The target is an ASCH domain-containing protein from Acidithiobacillus.

Target sequence: MPNSQKLLTQKRKEHPILFNSEMINAILSGRKTVTRRIAKGDLLKSPAGKPGDVLWVRETWMDLANTGIYDADGKPQRYAYGANCLPGSASDEARKDFGLKWKPSIHMPRDVCRLLLEVTDVRLERLQDISPEEARAEGCPTASLKDPVGWYRSLWQSIHGQASWDVDLNVWVIHFEVLR

Starting minibinder sequence: MFLIKVKNEEIEYKLYEQFSLYLEEQDIELAPDQEDSEGEELEDGSYIIEFEDKDGEEIELKISKNGTVTRLK

Structure prediction before any mutation:
Amino acid sequence: MPNSQKLLTQKRKEHPILFNSEMINAILSGRKTVTRRIAKGDLLKSPAGKPGDVLWVRETWMDLANTGIYDADGKPQRYAYGANCLPGSASDEARKDFGLKWKPSIHMPRDVCRLLLEVTDVRLERLQDISPEEARAEGCPTASLKDPVGWYRSLWQSIHGQASWDVDLNVWVIHFEVLR
Amino acid sequence: MFLIKVKNEEIEYKLYEQFSLYLEEQDIELAPDQEDSEGEELEDGSYIIEFEDKDGEEIELKISKNGTVTRLK
């Protein structure tokens, strides 16, 4: 077994990546194992690096310091995550009772990150080459399984605009597994 | 930290998610130490957000009620 000094000096490269709360929940449930990002400029360099690299997930979050909120173990709860406190849930109602505000995922520091992913494969593909199986692996909800590509097209258009699907851009297709 | 002041709490969550995703997808870095945005809410429930990127370029986004992001400037 390598000594701890060696392991620290051979640390995997980490890259930040953002997901909305629906995609976070899809990852946590095992439905989502792949994501697509527009390939810009240099087609030789993916935003997720290479297989073996780590993606640290940024998500909508809240700092609970000094709130008096405790977790199930009776310890002060340090952070809340939007994926666990969706609007209208009992947890969201409690948040409002304390007058707390969500913080955007783009501002989430590495110390707050709870979800790490290992990159297992990276490929460059055309957007519209996505298969029904790959659309399911993008996190397709049960209600949309009859037409997972149609679901994914709608998701893509909600992020990138109505015309973005027909352009059929090159995308990095990034496969991953949850590390913790 | 650049924040967006949102009067309607029902859409605050969605607006923050779509804003953050747009910045990541477009590879936009915010100018450091800029003041929080006074988001302009339109009658249809959309928000107009103005900010600067790291190069001082002023950017204006419209984020619709359903979450669609449109760059206006």

The structures and binding outcomes that follow are all computed predictions, with no affinity measurements behind them.

Per the model, E12Q probably leaves recognition of the target intact. E12, on the binder's first helix, only grazes target K101, and glutamine makes no steady contact. A few contacts along the helix fade, but this peripheral charge appears dispensable. The starting design remains the running best.

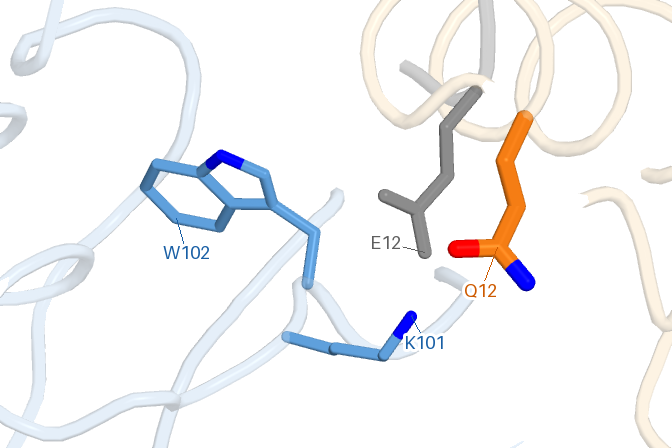
E12Q beside target K101 and W102, with the old side chain gray, the new one orange and target residues blue. In every panel, a dashed line is a polar contact in that particular model; the text counts only contacts that most of the models share.

Once E17Q+L23F+E24K is made, the predicted interaction with the target is undermined. In the running best, binder E17 hydrogen-bonds to target S21, L23 rests on target I106, and E24 forms a salt bridge with target R37. The variant has no reliable pose and is dropped. Lysine facing arginine could be repulsive, but no substitution can be blamed individually.

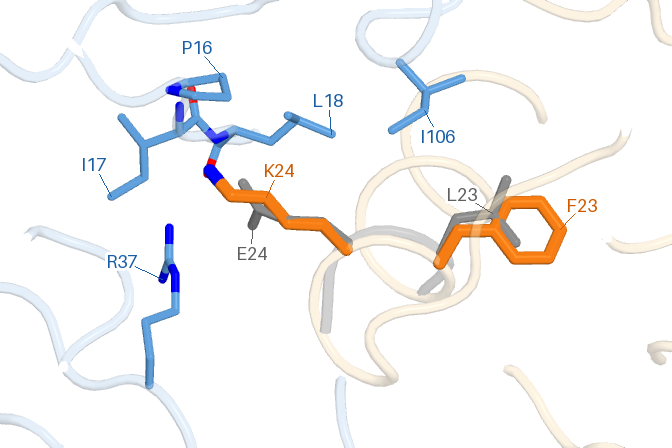
E24K and L23F laid onto the earlier pose, near target I17, L18, R37 and I106.

The complex formed by the target and the binder bearing E17H is likely looser than with the running best. E17 lies against target N20 and hydrogen-bonds to both the backbone and side chain of target S21. With histidine, the model cannot place the binder confidently. A rigid ring probably cannot reproduce the carboxylate's bonding geometry, and E17 stays.

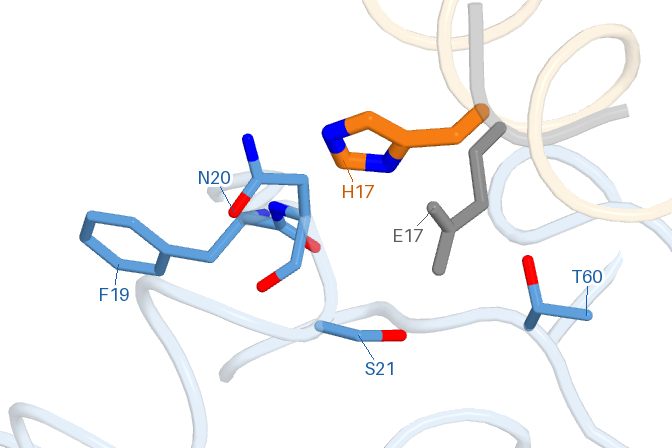
E17H among target F19, N20, S21 and T60.

The E9R+Y16F+L23F variant is assessed next, and its predicted binding is weaker than that of the running best. It alters binder E9, which pairs with target K101, along with Y16, which lies on target W102 and P104, and L23, which meets target I106. No dependable pose emerges. Reversing the charge beside a lysine is a plausible cause, though the other substitutions may contribute.

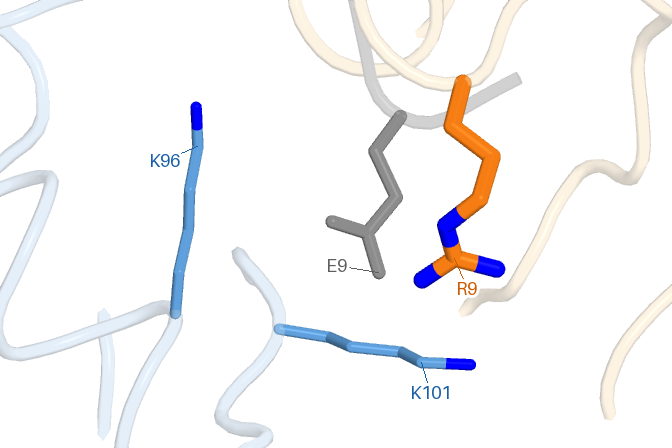
E9R near target K96 and K101.

Per the model, S20M probably impairs recognition of the target. Binder S20 sits close against target S105 and I106, hydrogen-bonding to their backbone and to the S105 side chain. The methionine variant finds no convincing pose, which suggests that a long, nonpolar side chain fits this spot poorly. Serine is retained.

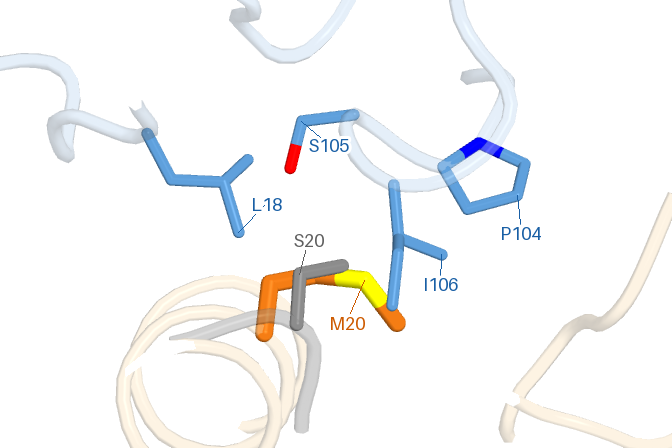
S20M beside target L18, P104, S105 and I106.

Once E9Y is made, the modelled interaction is weakened. Tyrosine cannot replace the salt bridge from binder E9 to target K101, and the binder's placement becomes uncertain. Together with the variant containing E9R, this suggests that the basic patch here prefers an acidic partner, so E9 stays.

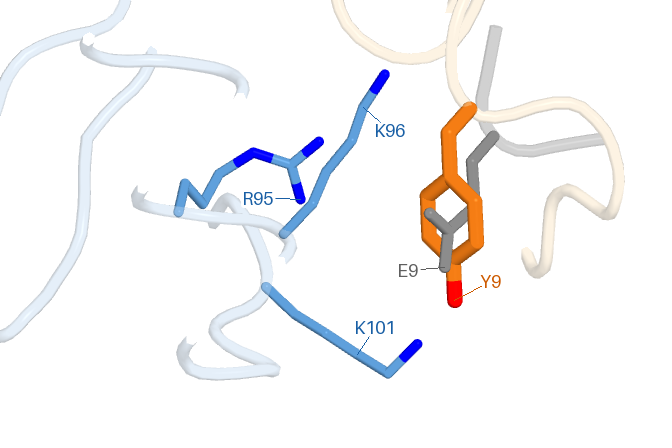
E9Y near target R95, K96 and K101.

With E25H, the complex is likely much tighter than with the running best. Binder E25, near the end of the first helix, lies against target I38 and H160 and makes a backbone hydrogen bond to target K40. Histidine instead packs against target R37, I159 and H160, hydrogen-bonding to R37 and H160. Binder F19 also gains target I106 and binder Q26 bonds to H160, while binder S20 loses its bonds to the target backbone. A ring that can both pack and hydrogen-bond seems to suit this mixed surface. This variant becomes the running best.

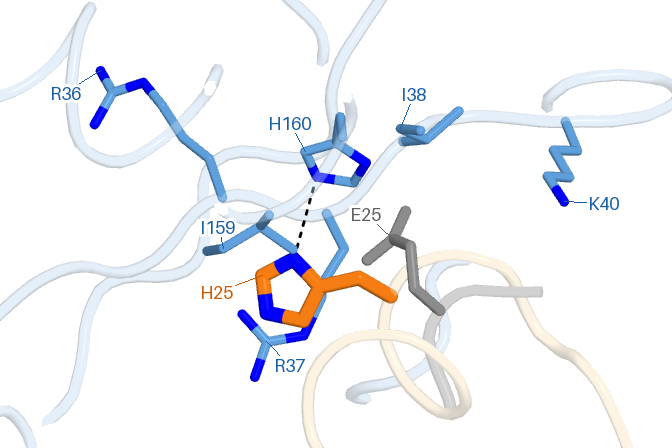
E25H among target R37, I38, K40, I159 and H160.

For Q18V+F19A+E24V, predicted binding is far weaker than that of the running best. Before the change, binder Q18 brushes target N20 and S158, F19 covers target I106, and E24 bonds to target R37 and the backbone of target L18. Afterward there is no trustworthy pose. Shorter side chains may give up both packing and polar contacts, but their separate costs are unknown.

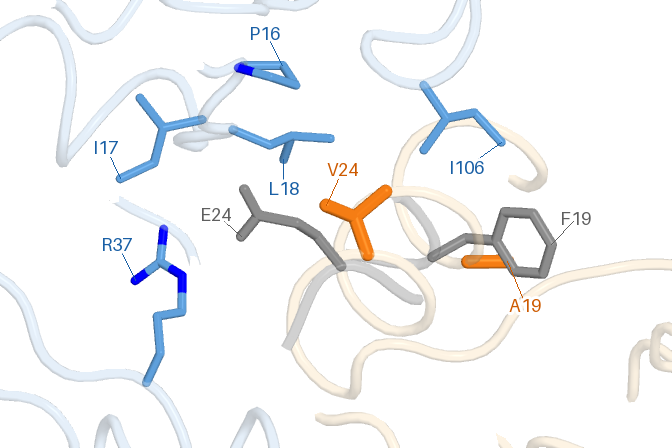
E24V and F19A laid onto the earlier pose, near target I17, L18, R37 and I106.

Per the model, Y16N+E24F+E52K probably enhances recognition of the target. Binder N16 keeps the contact with target P104 but gives up target W102. F24 trades the glutamate's salt bridge and hydrogen bond for packing against target I17, L18 and R37. Position 52, on the binder's second strand, has no steady contact before or after. Elsewhere, binder E17 and Q18 gain hydrogen bonds to target T60 and S158, respectively, while binder H25 loses its own. Aromatic packing at position 24 is an attractive explanation, but it is not tested in isolation. All three substitutions are carried forward.

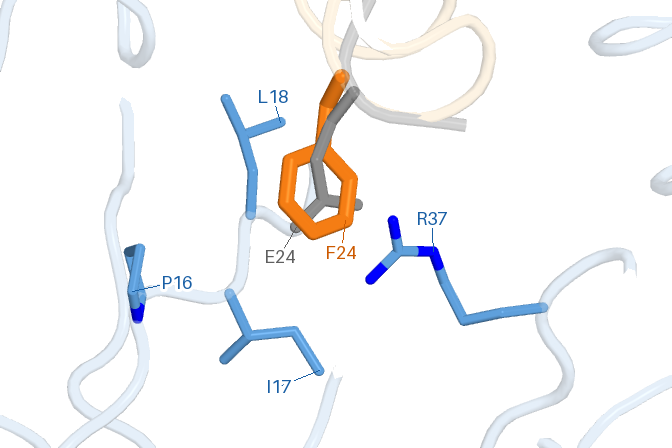
E24F against target P16, I17, L18 and R37.

Once E10H is made, the predicted interaction is severely undermined. Binder E10 touches target P87, whereas histidine has no lasting contact. The pose shifts, and the binder's N-terminal M1 and F2 lose their hold on target H107. The small local contact does not readily explain so large an effect. E10 is kept.

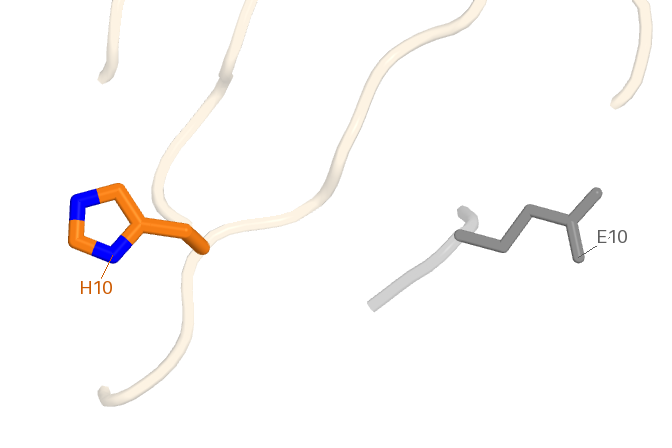
E10H, with the old binder laid onto the new pose and no target residue close enough to draw.

The complex with the binder bearing M1L+S20D+L21F is likely much looser than with the running best. Binder M1 packs against target K103, P104 and H107, while leucine only skims the latter two. D20 keeps the hydrogen bond to target S105 and adds bonds to the nearby backbone, but loses target L18. Binder F21 keeps L18 and exchanges target N20 and M23 for I159. The backbone bond from binder F2 to H107 and the salt bridge from binder E12 to target K101 also disappear. Whichever substitution is responsible, the added hydrogen bonds evidently do not compensate.

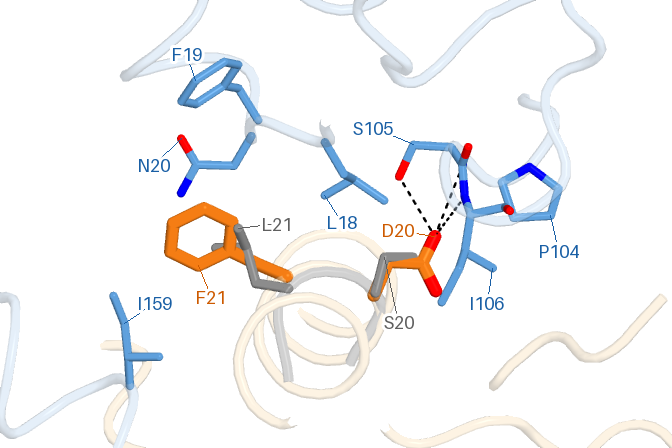
S20D and L21F near target L18, N20, S105, I106 and I159.

The L3Y+N16Y+L21N variant has computed binding far weaker than that of the running best. Binder L3 and N16 both rest on target P104, and L21 sits against target L18, N20 and M23. The variant cannot be positioned with confidence. Tyrosine at position 16 was accommodated earlier, so suspicion falls more on added bulk at position 3 or lost hydrophobic packing at position 21, though neither is isolated.

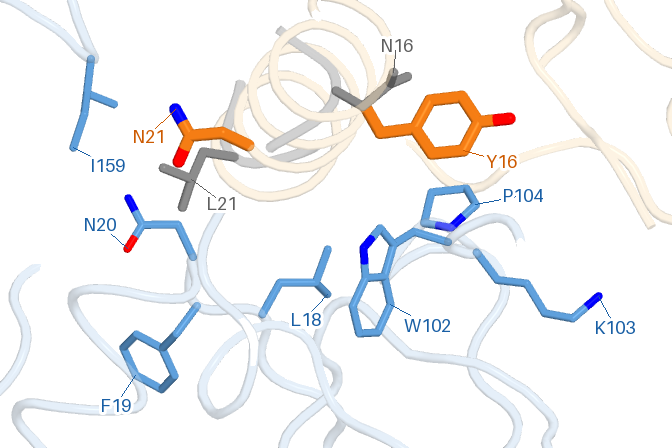
L21N and N16Y near target L18, N20, W102, P104 and I159.

Per the model, G67Y probably improves recognition of the target. Position 67 lies on the binder's fourth strand, and both glycine and tyrosine make only glancing contact with target S158. Binder S20 even loses its hydrogen bond to target S105, so the contacts do not explain the gain. The variant becomes the running best.

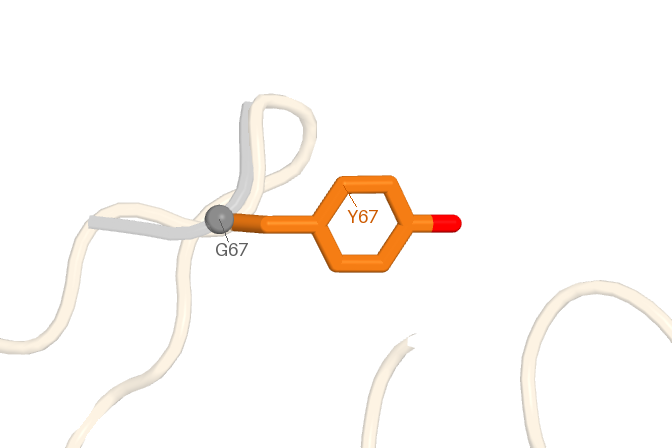
G67Y, with no target residue close enough to draw.

Once F24Y is made, the predicted interaction is preserved as in the running best. Tyrosine keeps the packing against target I17, L18 and R37 and adds hydrogen bonding to R37. Exposed hydrogen bonds compete with water, which may be why they bring no clear benefit here. F24 stays.

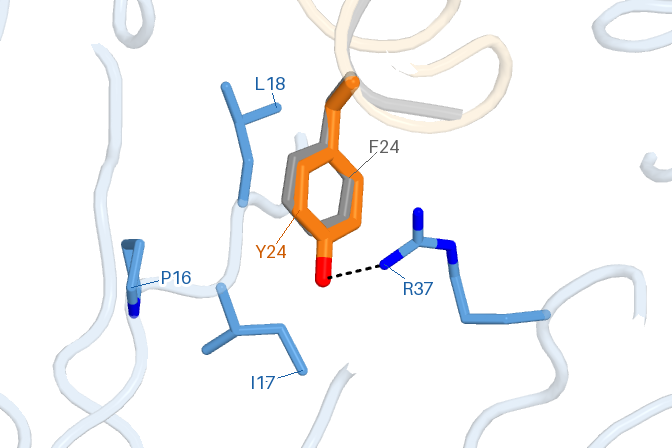
F24Y against target P16, I17, L18 and R37.

With E10Q+F24Y+V69F, the complex is likely far looser than with the running best. Binder position 10 has no steady contact with either side chain, and Y24 again packs as F24 does and bonds to target R37. Binder V69, on the fourth strand, shares a backbone hydrogen bond with target S158, which F69 scarcely reaches. Binder Q18 also leaves S158 for target N20. Since F24Y alone is neutral, V69F may be disrupting the S158 contacts, but E10Q remains a suspect given the result with E10H.

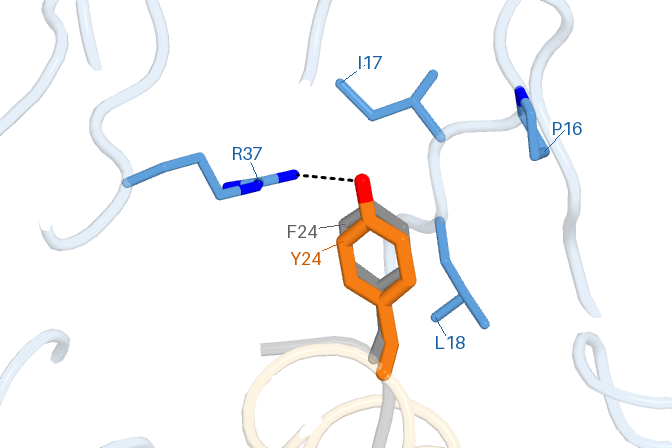
F24Y from this variant, beside target P16, I17, L18 and R37.

The overall best design carries Y16N+E24F+E25H+E52K+G67Y. It has a confidently modelled interface and is predicted to bind far better than the starting design.

Final sequence: MFLIKVKNEEIEYKLNEQFSLYLFHQDIELAPDQEDSEGEELEDGSYIIEFKDKDGEEIELKISKNYTVTRLK

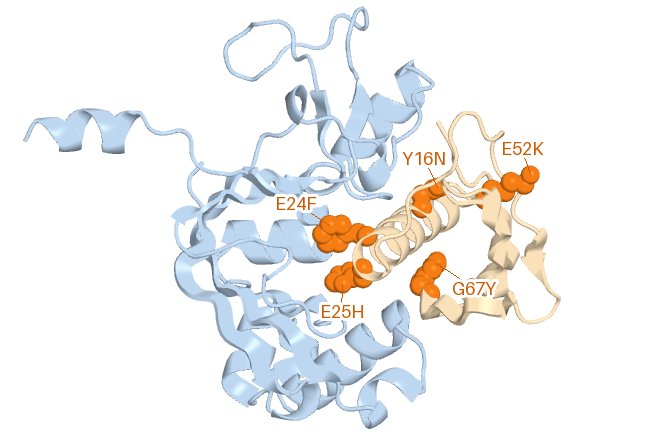
The final complex, with the target pale blue, the binder pale orange and side chains that differ from the start as orange spheres.

Against this target, the predictions favor a helix that combines polar anchors with close packing. Binder position 9 favors an acid facing the basic patch around target R95 and K101. Position 17 favors glutamate, bonding to target S21 and T60, alongside binder Y13, which bonds to S21 and lies on target W102. Position 20 suits a small serine near target I106, with nonpolar binder residues at 19 and 23 covering I106 and leucine at 21 meeting target L18. Position 24 accepts phenylalanine or tyrosine against target I17, L18 and R37. Histidine at 25, beside target I159 and H160, gives the largest predicted gain from a single substitution.

At the edges, the favored design keeps its N-terminal residues on target P104 and H107, holds target S158 through Q18 and the V69 backbone, and has tyrosine at 67 for reasons the contacts leave open. The predictions argue against removing the acid at 9, placing histidine at 10 or 17, or putting methionine at 20. Replacing M1, L3, F19, L21, L23 or V69 also looks risky, although that evidence comes only from combined substitutions.